A nanobody against an Asgard glutaredoxin

The surface covered by the binder is made mostly of loops, in which exposed backbone lies among aromatic, aliphatic and charged side chains. It belongs to a glutaredoxin from the Asgard archaea, and the binder is a 119-residue nanobody. All structures and binding effects described here come from computation rather than measurement.

Target sequence: MEVYRVPVTIDVSVKEAVKTRFSNMDNPVTIKVFSTKDHCLMCNEMITMMESVAELSDKIKLETCNCSPEAKKAKEYGIKRHPALAIEGDKDYGIRFFGIPAGKEFTSLIETIMMVSTREAGLSNDSLKLLKKLKKKVNIKVFVTLECPYCPAMVLLGQKIAFASDMVTTEMIEATQFTELAAKYNVFGVPNTIINEQTRVEGLIPEKVLVEKILEAATKGPDPGII

Starting nanobody: QVQLVESGGGLVQAGGSLRLSCAASGSTYNVIYRGWYRQAPGKQRELVAAITKKGRIIYADSVKGRFTISRDNAKNTVYLQMNSLKPGDTAVYYCNLESDGSSSIKFYWGQGTQVTVSS

Predicted structure:
Amino acid sequence: MEVYRVPVTIDVSVKEAVKTRFSNMDNPVTIKVFSTKDHCLMCNEMITMMESVAELSDKIKLETCNCSPEAKKAKEYGIKRHPALAIEGDKDYGIRFFGIPAGKEFTSLIETIMMVSTREAGLSNDSLKLLKKLKKKVNIKVFVTLECPYCPAMVLLGQKIAFASDMVTTEMIEATQFTELAAKYNVFGVPNTIINEQTRVEGLIPEKVLVEKILEAATKGPDPGII
Amino acid sequence: QVQLVESGGGLVQAGGSLRLSCAASGSTYNVIYRGWYRQAPGKQRELVAAITKKGRIIYADSVKGRFTISRDNAKNTVYLQMNSLKPGDTAVYYCNLESDGSSSIKFYWGQGTQVTVSS
């Protein structure tokens, strides 16, 4: 029985394909699941899905924090809403998922694990050079829905940039699981990319354009029209 | 752009029925999803029922067997037939439409219609 717009279980053929993909992992990856016992739709489903993913490679370590947003660990990771994931390798790159990454976003999860494991962001040399110029922290929010075919591309771009730059954090935010947050940011379409609460882009944009917008956002203050 | 108008809400006694309507107007090309959500005071907005372009229908467990979603494409309208209503169904009901804009999915929401189920 589906309570949500897409299935949240992983069928056997998908598990076999993912297991084959994960056979190319190099370095260990830690999945940290943040859940809470109070008022959390999808927390159990997130834990179950991440257990299933972790079973597909011995290089994946799964850690679960049953902790409120007020807990020290949740605050250290910027976890203001549940369920959430942090994907880490040799360090915390600032890569976050808010809401279960099912449907089209399952690809985003798998490819993020592979990127962290292989230590390969896949960004152009020009993008890497520009990102080295960042002098201020930049946060990227990418609002999605699980059936959106355009959304994984923007999520993955944000994740590559956060992996490549210590100055950048990135958050996938599932808009139908966090409708009040989506409303707060005036999200009327997805993917909706919000950079430092300074600028917004709805829809697909190329890597070069996103990197340029990140550099611009790092030099300006928040725009009240974003919220 | 798309405008959505809900109607059919009101006060009804437990065990009763209501039929909600959601008429869409404006640029309704490439509609991929029509849905009903509800929000009770102090709770998060939750999916109640949805119908996709291809005709897949989704119900929340709490309403399955009691509520029926349907559509009339000629009128650009979706309906929610609510039978065997319970006090726990009391909420503002919102209709939702999603369209494919070729590089993004656009969302549209109605203003909501109140459903109150008295015991």

Numbering runs sequentially along each chain and follows no antibody scheme. The nanobody's third hypervariable loop, CDR3, lies along the target's loops around Tyr150 and Val190, while CDR1 and CDR2 approach target Arg5. Each trial mutates the baseline, meaning the best design so far. Mutated residues always belong to the binder, and the partners named for them belong to the target.

1. Glutamate in place of Ser102 and serine in place of Lys106 alter CDR3. The backbone of Ser102 hydrogen-bonds to Tyr150, and Lys106 forms a salt bridge with Glu202. Given these mutations, binding is predicted to drop, so the baseline stands. Both new residues only graze the target, and binder Ser104 loses its hydrogen bond to Glu202. Weaker pairing with that carboxylate may contribute, though the mutations are not separated.

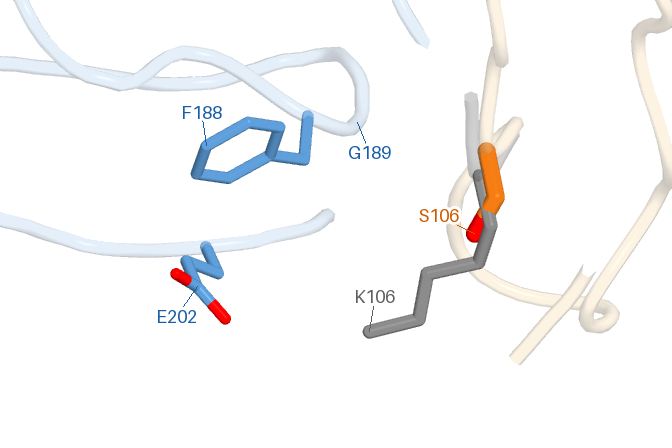
Serine in place of Lys106 near target Phe188, Gly189 and Glu202, with the old side chain gray, the new one orange and target residues blue. Throughout, dashed lines are the polar contacts of just the one model drawn; the text counts only contacts that most of the models share.

2. Arginine in place of Ser103 changes a residue that bonds to Leu204, backbone to backbone. The mutation leaves predicted binding about as it is and is not kept. The hydrogen bond survives, probably because it needs no particular side chain.

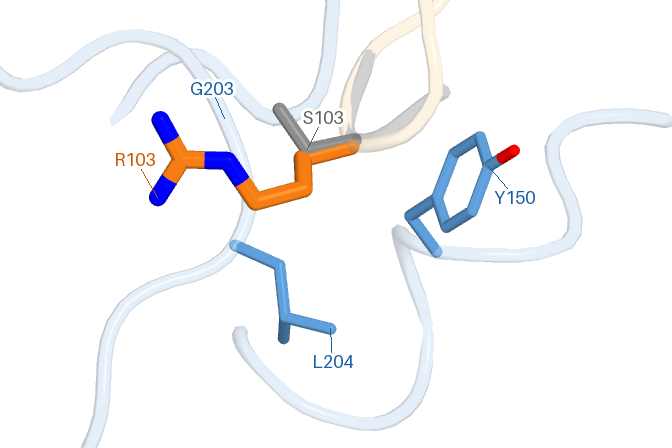
Arginine in place of Ser103, with target Tyr150, Gly203 and Leu204.

3. This variant has lysine in place of Tyr59, methionine in place of Asp100 and phenylalanine in place of Ser104. Tyr59, in CDR2, brushes Glu2, while Asp100 and Ser104 hydrogen-bond to Tyr150 and Glu202, respectively. Predicted affinity is similar to that of the baseline, which stays. Met100 rests against Pro149 and Tyr150, Phe104 covers Gly189, Val190, Glu202 and Gly203, and Lys59 remains peripheral. The added packing may offset the lost polar bonds, which include the salt bridge from binder Lys106.

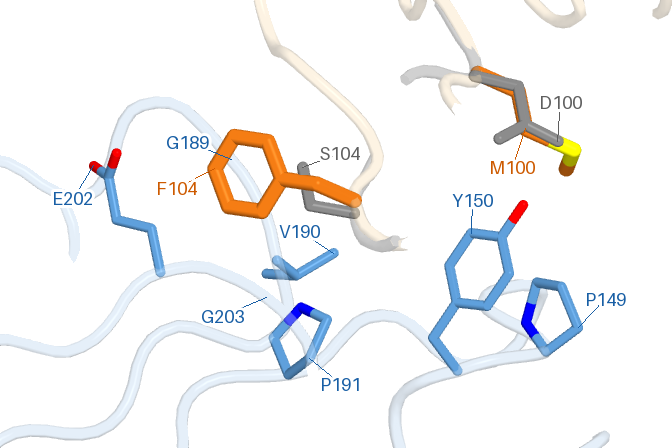
Phenylalanine in place of Ser104 and methionine in place of Asp100, with target Pro149, Tyr150, Val190 and Glu202.

4. Glutamate goes in place of both Tyr33, which leans on Arg5 from CDR1, and Ile105, which lies against Cys148, Pro149 and Tyr150 and bonds to the Val190 backbone. Modelled binding falls, and both mutations are discarded. Glu33 forms a salt bridge with Arg5 but sits near the like charge of Glu147, and CDR2 loses its hold on Arg5. Glu105 retains the old contacts, yet a carboxylate probably pays to shed water in such a nonpolar spot.

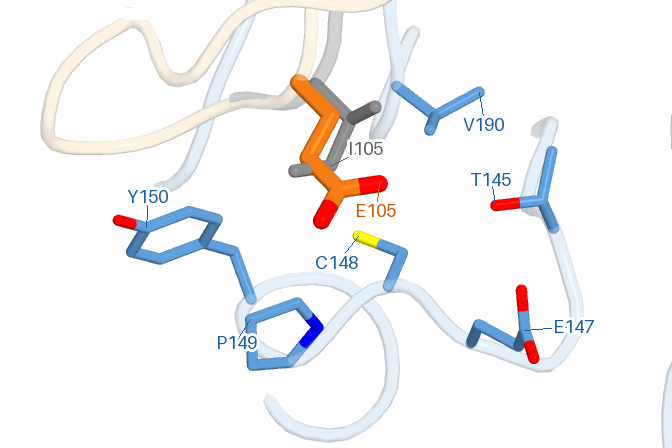
Glutamate in place of Ile105, with target Glu147, Cys148, Pro149, Tyr150 and Val190.

5. The next variant carries leucine in place of Ser103, valine in place of Ile105 and glutamine in place of Phe107. The first two hold the backbones of Leu204 and Val190, and the Phe107 ring nestles against Thr145 and the stretch from Val187 to Val190. Together the mutations weaken predicted binding and are set aside. The backbone bonds persist and Leu103 adds contact with Leu204, but Val105 misses Pro149, Gln107 loses the ring's packing, and the binder shifts. The lost nonpolar contact at 107 is a plausible cause.

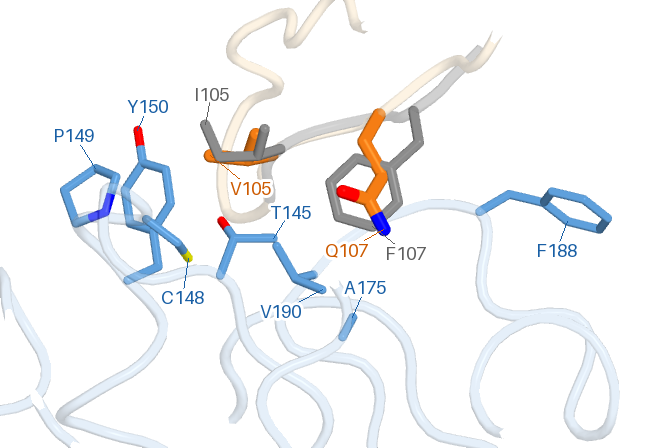
Valine in place of Ile105 and glutamine in place of Phe107, with target Thr145, Cys148, Tyr150, Phe188 and Val190.

6. Lysine in place of Ser102, phenylalanine in place of Ile105 and tyrosine in place of Phe107 change the residues facing Tyr150, Cys148 and Val187, respectively. Computed affinity is higher, and this variant becomes the baseline. Lys102 makes no lasting contact, Phe105 reaches Glu147, and Tyr107 adds contact with Ala175 and a hydrogen bond to the Val187 backbone. The binder also shifts, bringing its framework Glu46 against target Leu41. Tyrosine may help by combining a ring with a hydroxyl, but no mutation can be credited alone.

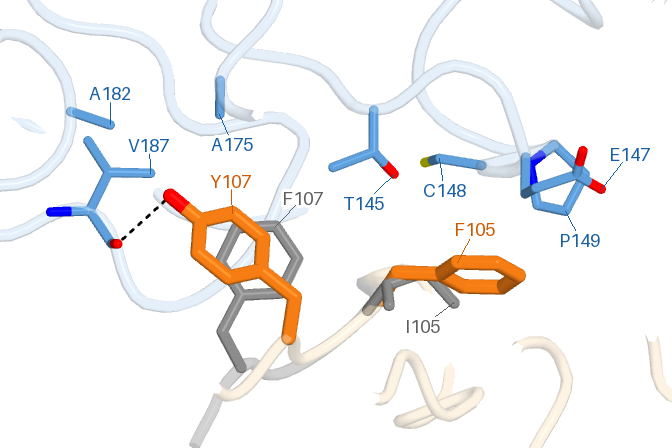
Tyrosine in place of Phe107 and phenylalanine in place of Ile105, with target Thr145, Glu147, Cys148, Ala175 and Val187.

7. Alanine in place of Ser104 changes a hydrogen-bond partner of Glu202, and tyrosine in place of Phe105 changes the ring lying along Glu147 to Tyr150. Binding is expected to drop with this pair, and the baseline holds. Ala104 only skims the surface, Tyr105 keeps the same partners, and binder Glu98 comes close to target Glu147. Repulsion between those acids, or a hydroxyl poorly accommodated at 105, could be responsible.

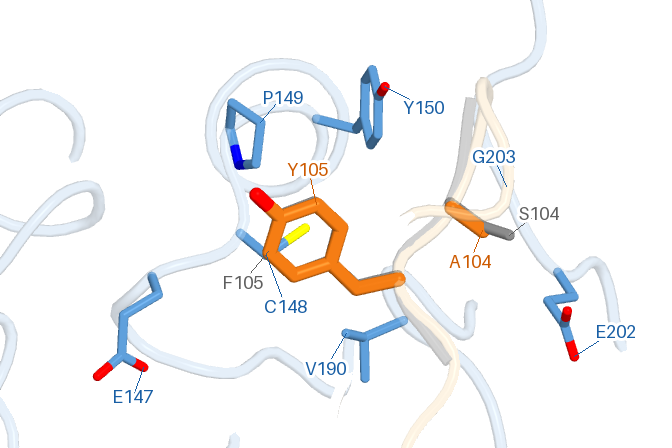
Tyrosine in place of Phe105 and alanine in place of Ser104, with target Glu147, Cys148, Tyr150, Val190 and Glu202.

8. Glutamine in place of Arg56 alters a CDR2 residue with no stable contact in this baseline, and lysine in place of Tyr107 alters the ring among Thr145, Ala175, Val187 and Val190. The pair greatly weakens predicted binding and is rejected. The binder cannot be placed reliably on the target, so new contacts are unknown. A charge in the largely nonpolar pocket around 107 is the likelier cause, although it is not isolated.

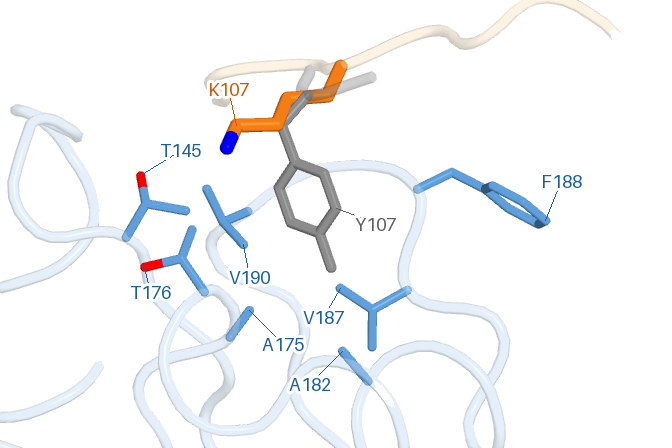
Lysine in place of Tyr107, with target Thr145, Ala175, Val187, Phe188 and Val190.

9. Glutamate in place of Ile58, a CDR2 residue now touching Pro7, is combined with arginine in place of Ser103, the backbone partner of Leu204. Predicted affinity exceeds that of the baseline, and both mutations are carried forward. Arg103 lies against Leu204, Glu58 lightly meets Tyr4, Arg5 and Val6, and framework Leu47 reaches target Val6, while binder Ser104 loses its bond to Glu202. Arginine alone made little difference in trial 2, so the gain may reflect an acid near target Arg5, or the changed background.

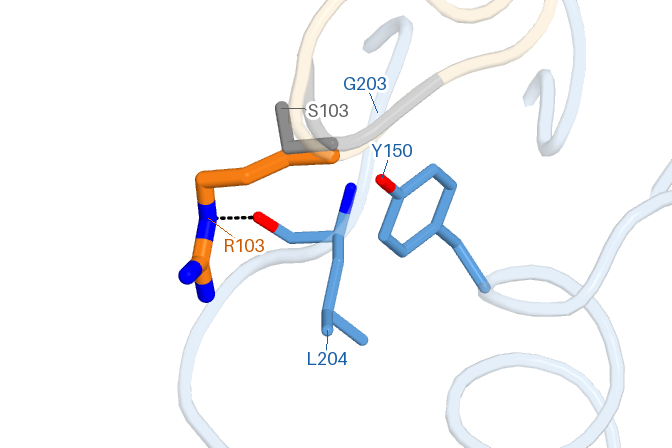
Arginine in place of Ser103, beside target Tyr150, Gly203 and Leu204.

10. Valine in place of Phe105 is the sole mutation, at the ring that spans Glu147 to Tyr150. Modelled binding rises, making this the new baseline. Val105 fits against Cys148, Tyr150 and Val190 and keeps the backbone bond. Binder Ile32 now meets target Glu147, and binder Glu58 hydrogen-bonds to the backbone of target Arg5. The smaller side chain may let the other loops settle closer. This suggests that valine was not the main liability in trial 5, though the background differs.

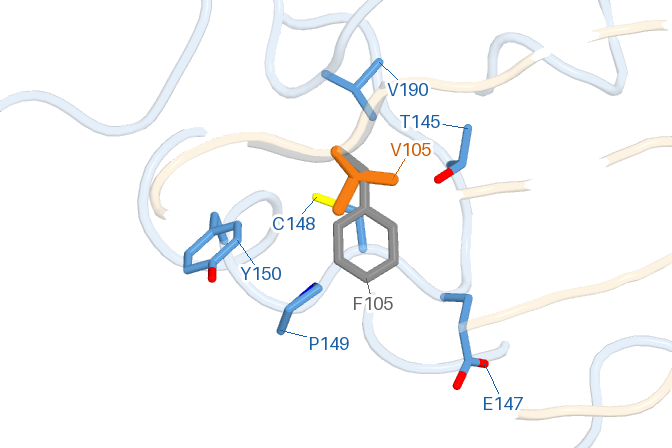
Valine in place of Phe105, with target Glu147, Cys148, Pro149, Tyr150 and Val190.

11. Proline in place of Lys102, which brushes Tyr150, accompanies arginine in place of Lys106, the salt-bridge partner of Glu202. The pair leaves predicted binding essentially unchanged and is not adopted. Arg106 keeps the bridge and leans on Phe188, Pro102 stays peripheral, and the backbone of binder Gly101 bonds to Tyr150. Either positive side chain appears to serve at 106.

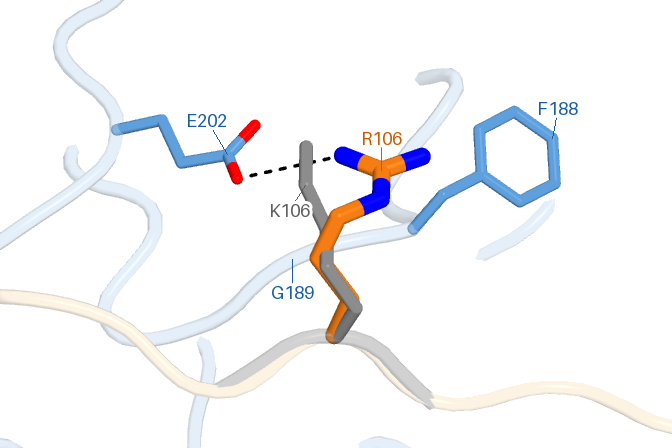
Arginine in place of Lys106, with target Phe188, Gly189 and Glu202.

12. Arginine in place of Lys106, opposite Glu202, now comes with isoleucine in place of Tyr107, which fills the pocket by Val187 and bonds to its backbone. Computed affinity is comparable, so the baseline remains. Ile107 keeps Thr145, Val190 and the backbone bond to Phe188 but gives up Ala175 and Val187. Arg106 again reaches Phe188, and binder Glu98 loses its salt bridge to target Arg5. Nonpolar bulk at 107 seems sufficient in this setting.

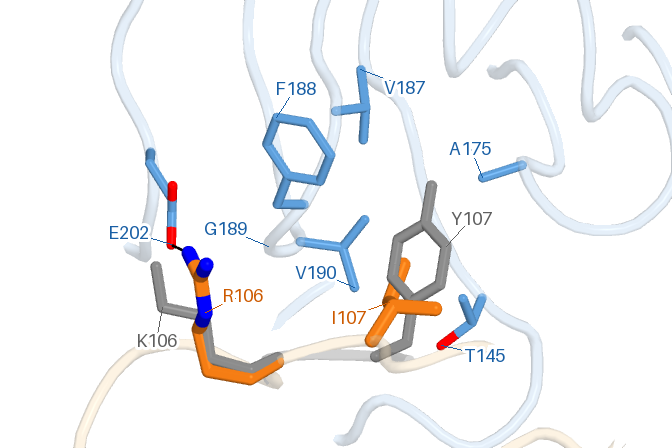
Isoleucine in place of Tyr107 and arginine in place of Lys106, with target Thr145, Val187, Phe188, Val190 and Glu202.

13. Arginine in place of Lys106 is tested alone, again at the salt bridge to Glu202. Predicted binding stays level, and lysine is retained. The bridge persists, and the extra contact with Phe188 brings no evident gain. Arginine is therefore unlikely to have concealed a large cost of isoleucine in trial 12.

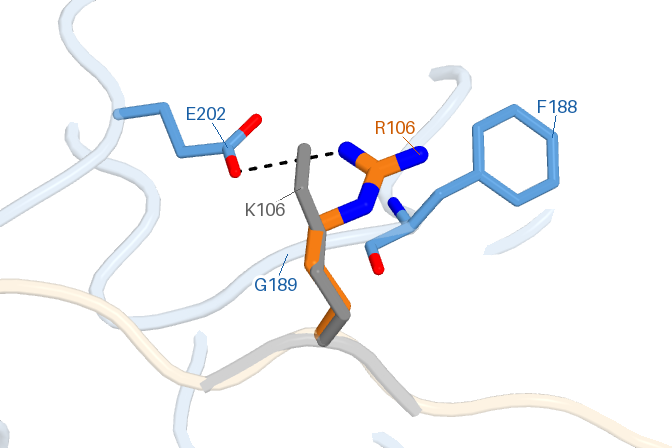
Arginine in place of Lys106 as a single mutation, near target Phe188, Gly189 and Glu202.

14. Proline in place of Lys102, at the edge of Tyr150, is paired with glycine in place of Arg103, which hydrogen-bonds to the Leu204 backbone. These mutations leave modelled binding much as it is, and neither is kept. Pro102 has no persistent partner, while Gly103 preserves the bond between backbones. Even without a side chain, position 103 appears to do its main job.

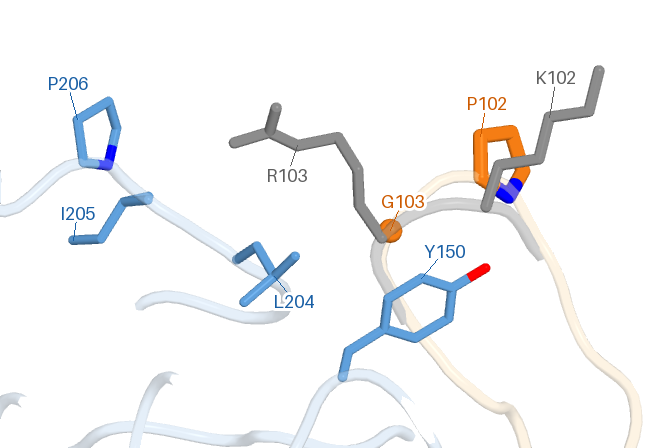
Glycine in place of Arg103 and proline in place of Lys102, with target Tyr150, Leu204, Ile205 and Pro206.

15. This variant has isoleucine in place of Glu98 and asparagine in place of Asp100. Glu98 forms a salt bridge with Arg5 and a hydrogen bond with Thr145, and Asp100 bonds to Tyr150. Predicted affinity is far lower, and the baseline stands. The binder shifts, leaving Ile98 only near Met1 and Val3 and Asn100 without a steady partner, and CDR1 loses contacts with Arg5 and Glu147. Since methionine at 100 was tolerated in trial 3, losing Glu98 is the stronger suspect.

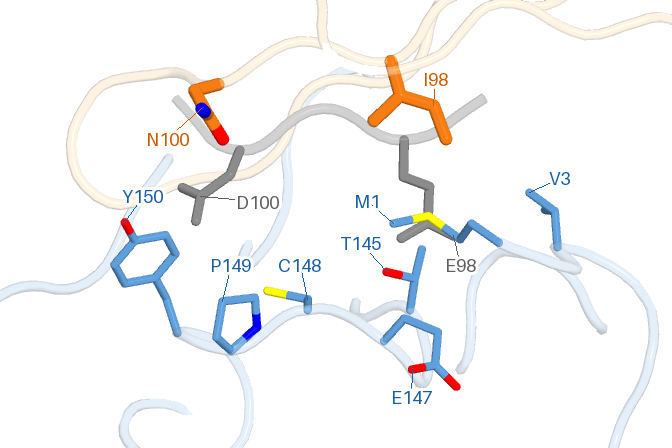
Isoleucine in place of Glu98 and asparagine in place of Asp100, with target Met1, Val3, Thr145 and Tyr150.

16. Proline in place of Lys102, arginine in place of Lys106 and isoleucine in place of Tyr107 are combined, at positions facing Tyr150, Glu202 and the Val187 pocket. Binding is predicted to hold level, and the baseline is unchanged. Arg106 keeps its salt bridge and adds a hydrogen bond to the Phe188 backbone, Ile107 covers less of the pocket, and Pro102 makes no stable contact. Small gains and losses may cancel.

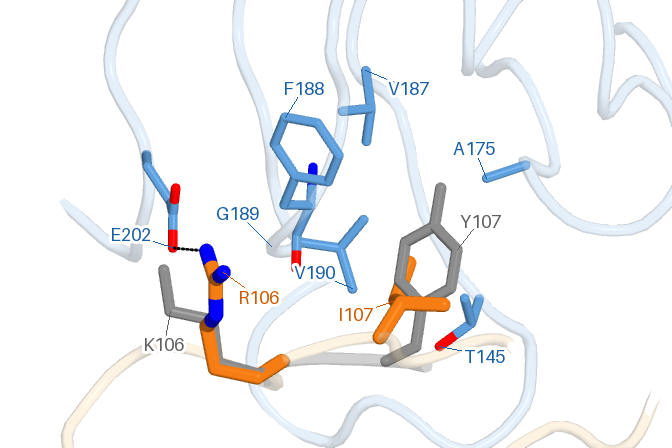
Isoleucine in place of Tyr107 and arginine in place of Lys106, with target Thr145, Ala175, Val187, Phe188 and Glu202.

The best design is the one from trial 10. It differs from the start by Glu58, Lys102, Arg103, Val105 and Tyr107, and is predicted to bind far better, with a confidently modelled interface.

Final nanobody: QVQLVESGGGLVQAGGSLRLSCAASGSTYNVIYRGWYRQAPGKQRELVAAITKKGRIEYADSVKGRFTISRDNAKNTVYLQMNSLKPGDTAVYYCNLESDGKRSVKYYWGQGTQVTVSS

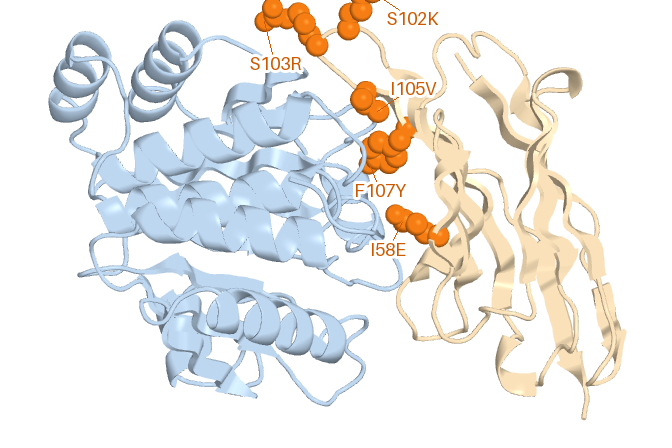
The whole final complex, with the target pale blue, the binder pale orange and the side chains that differ from the start as orange spheres.

Against this target, the predictions favor a CDR3 whose backbone at positions 103, 105 and 107 pairs with target Leu204, Val190 and Phe188. Position 105 suits a compact nonpolar side chain, with valine preferred to phenylalanine. Position 107 suits a larger hydrophobic one, with tyrosine and isoleucine performing similarly. Around this core, the predictions favor glutamate at 98 and probably 58, near target Arg5, and lysine or arginine at 106, opposite target Glu202, although trial 3 tolerates losing that bridge. Aspartate at 100 serves target Tyr150, while positions 102 and 103 accept varied side chains. The changes to avoid, each seen only alongside other mutations, are glutamate or tyrosine at 105, glutamine or lysine at 107, an acid at 33 close to target Glu147, and removal of the acid at 98.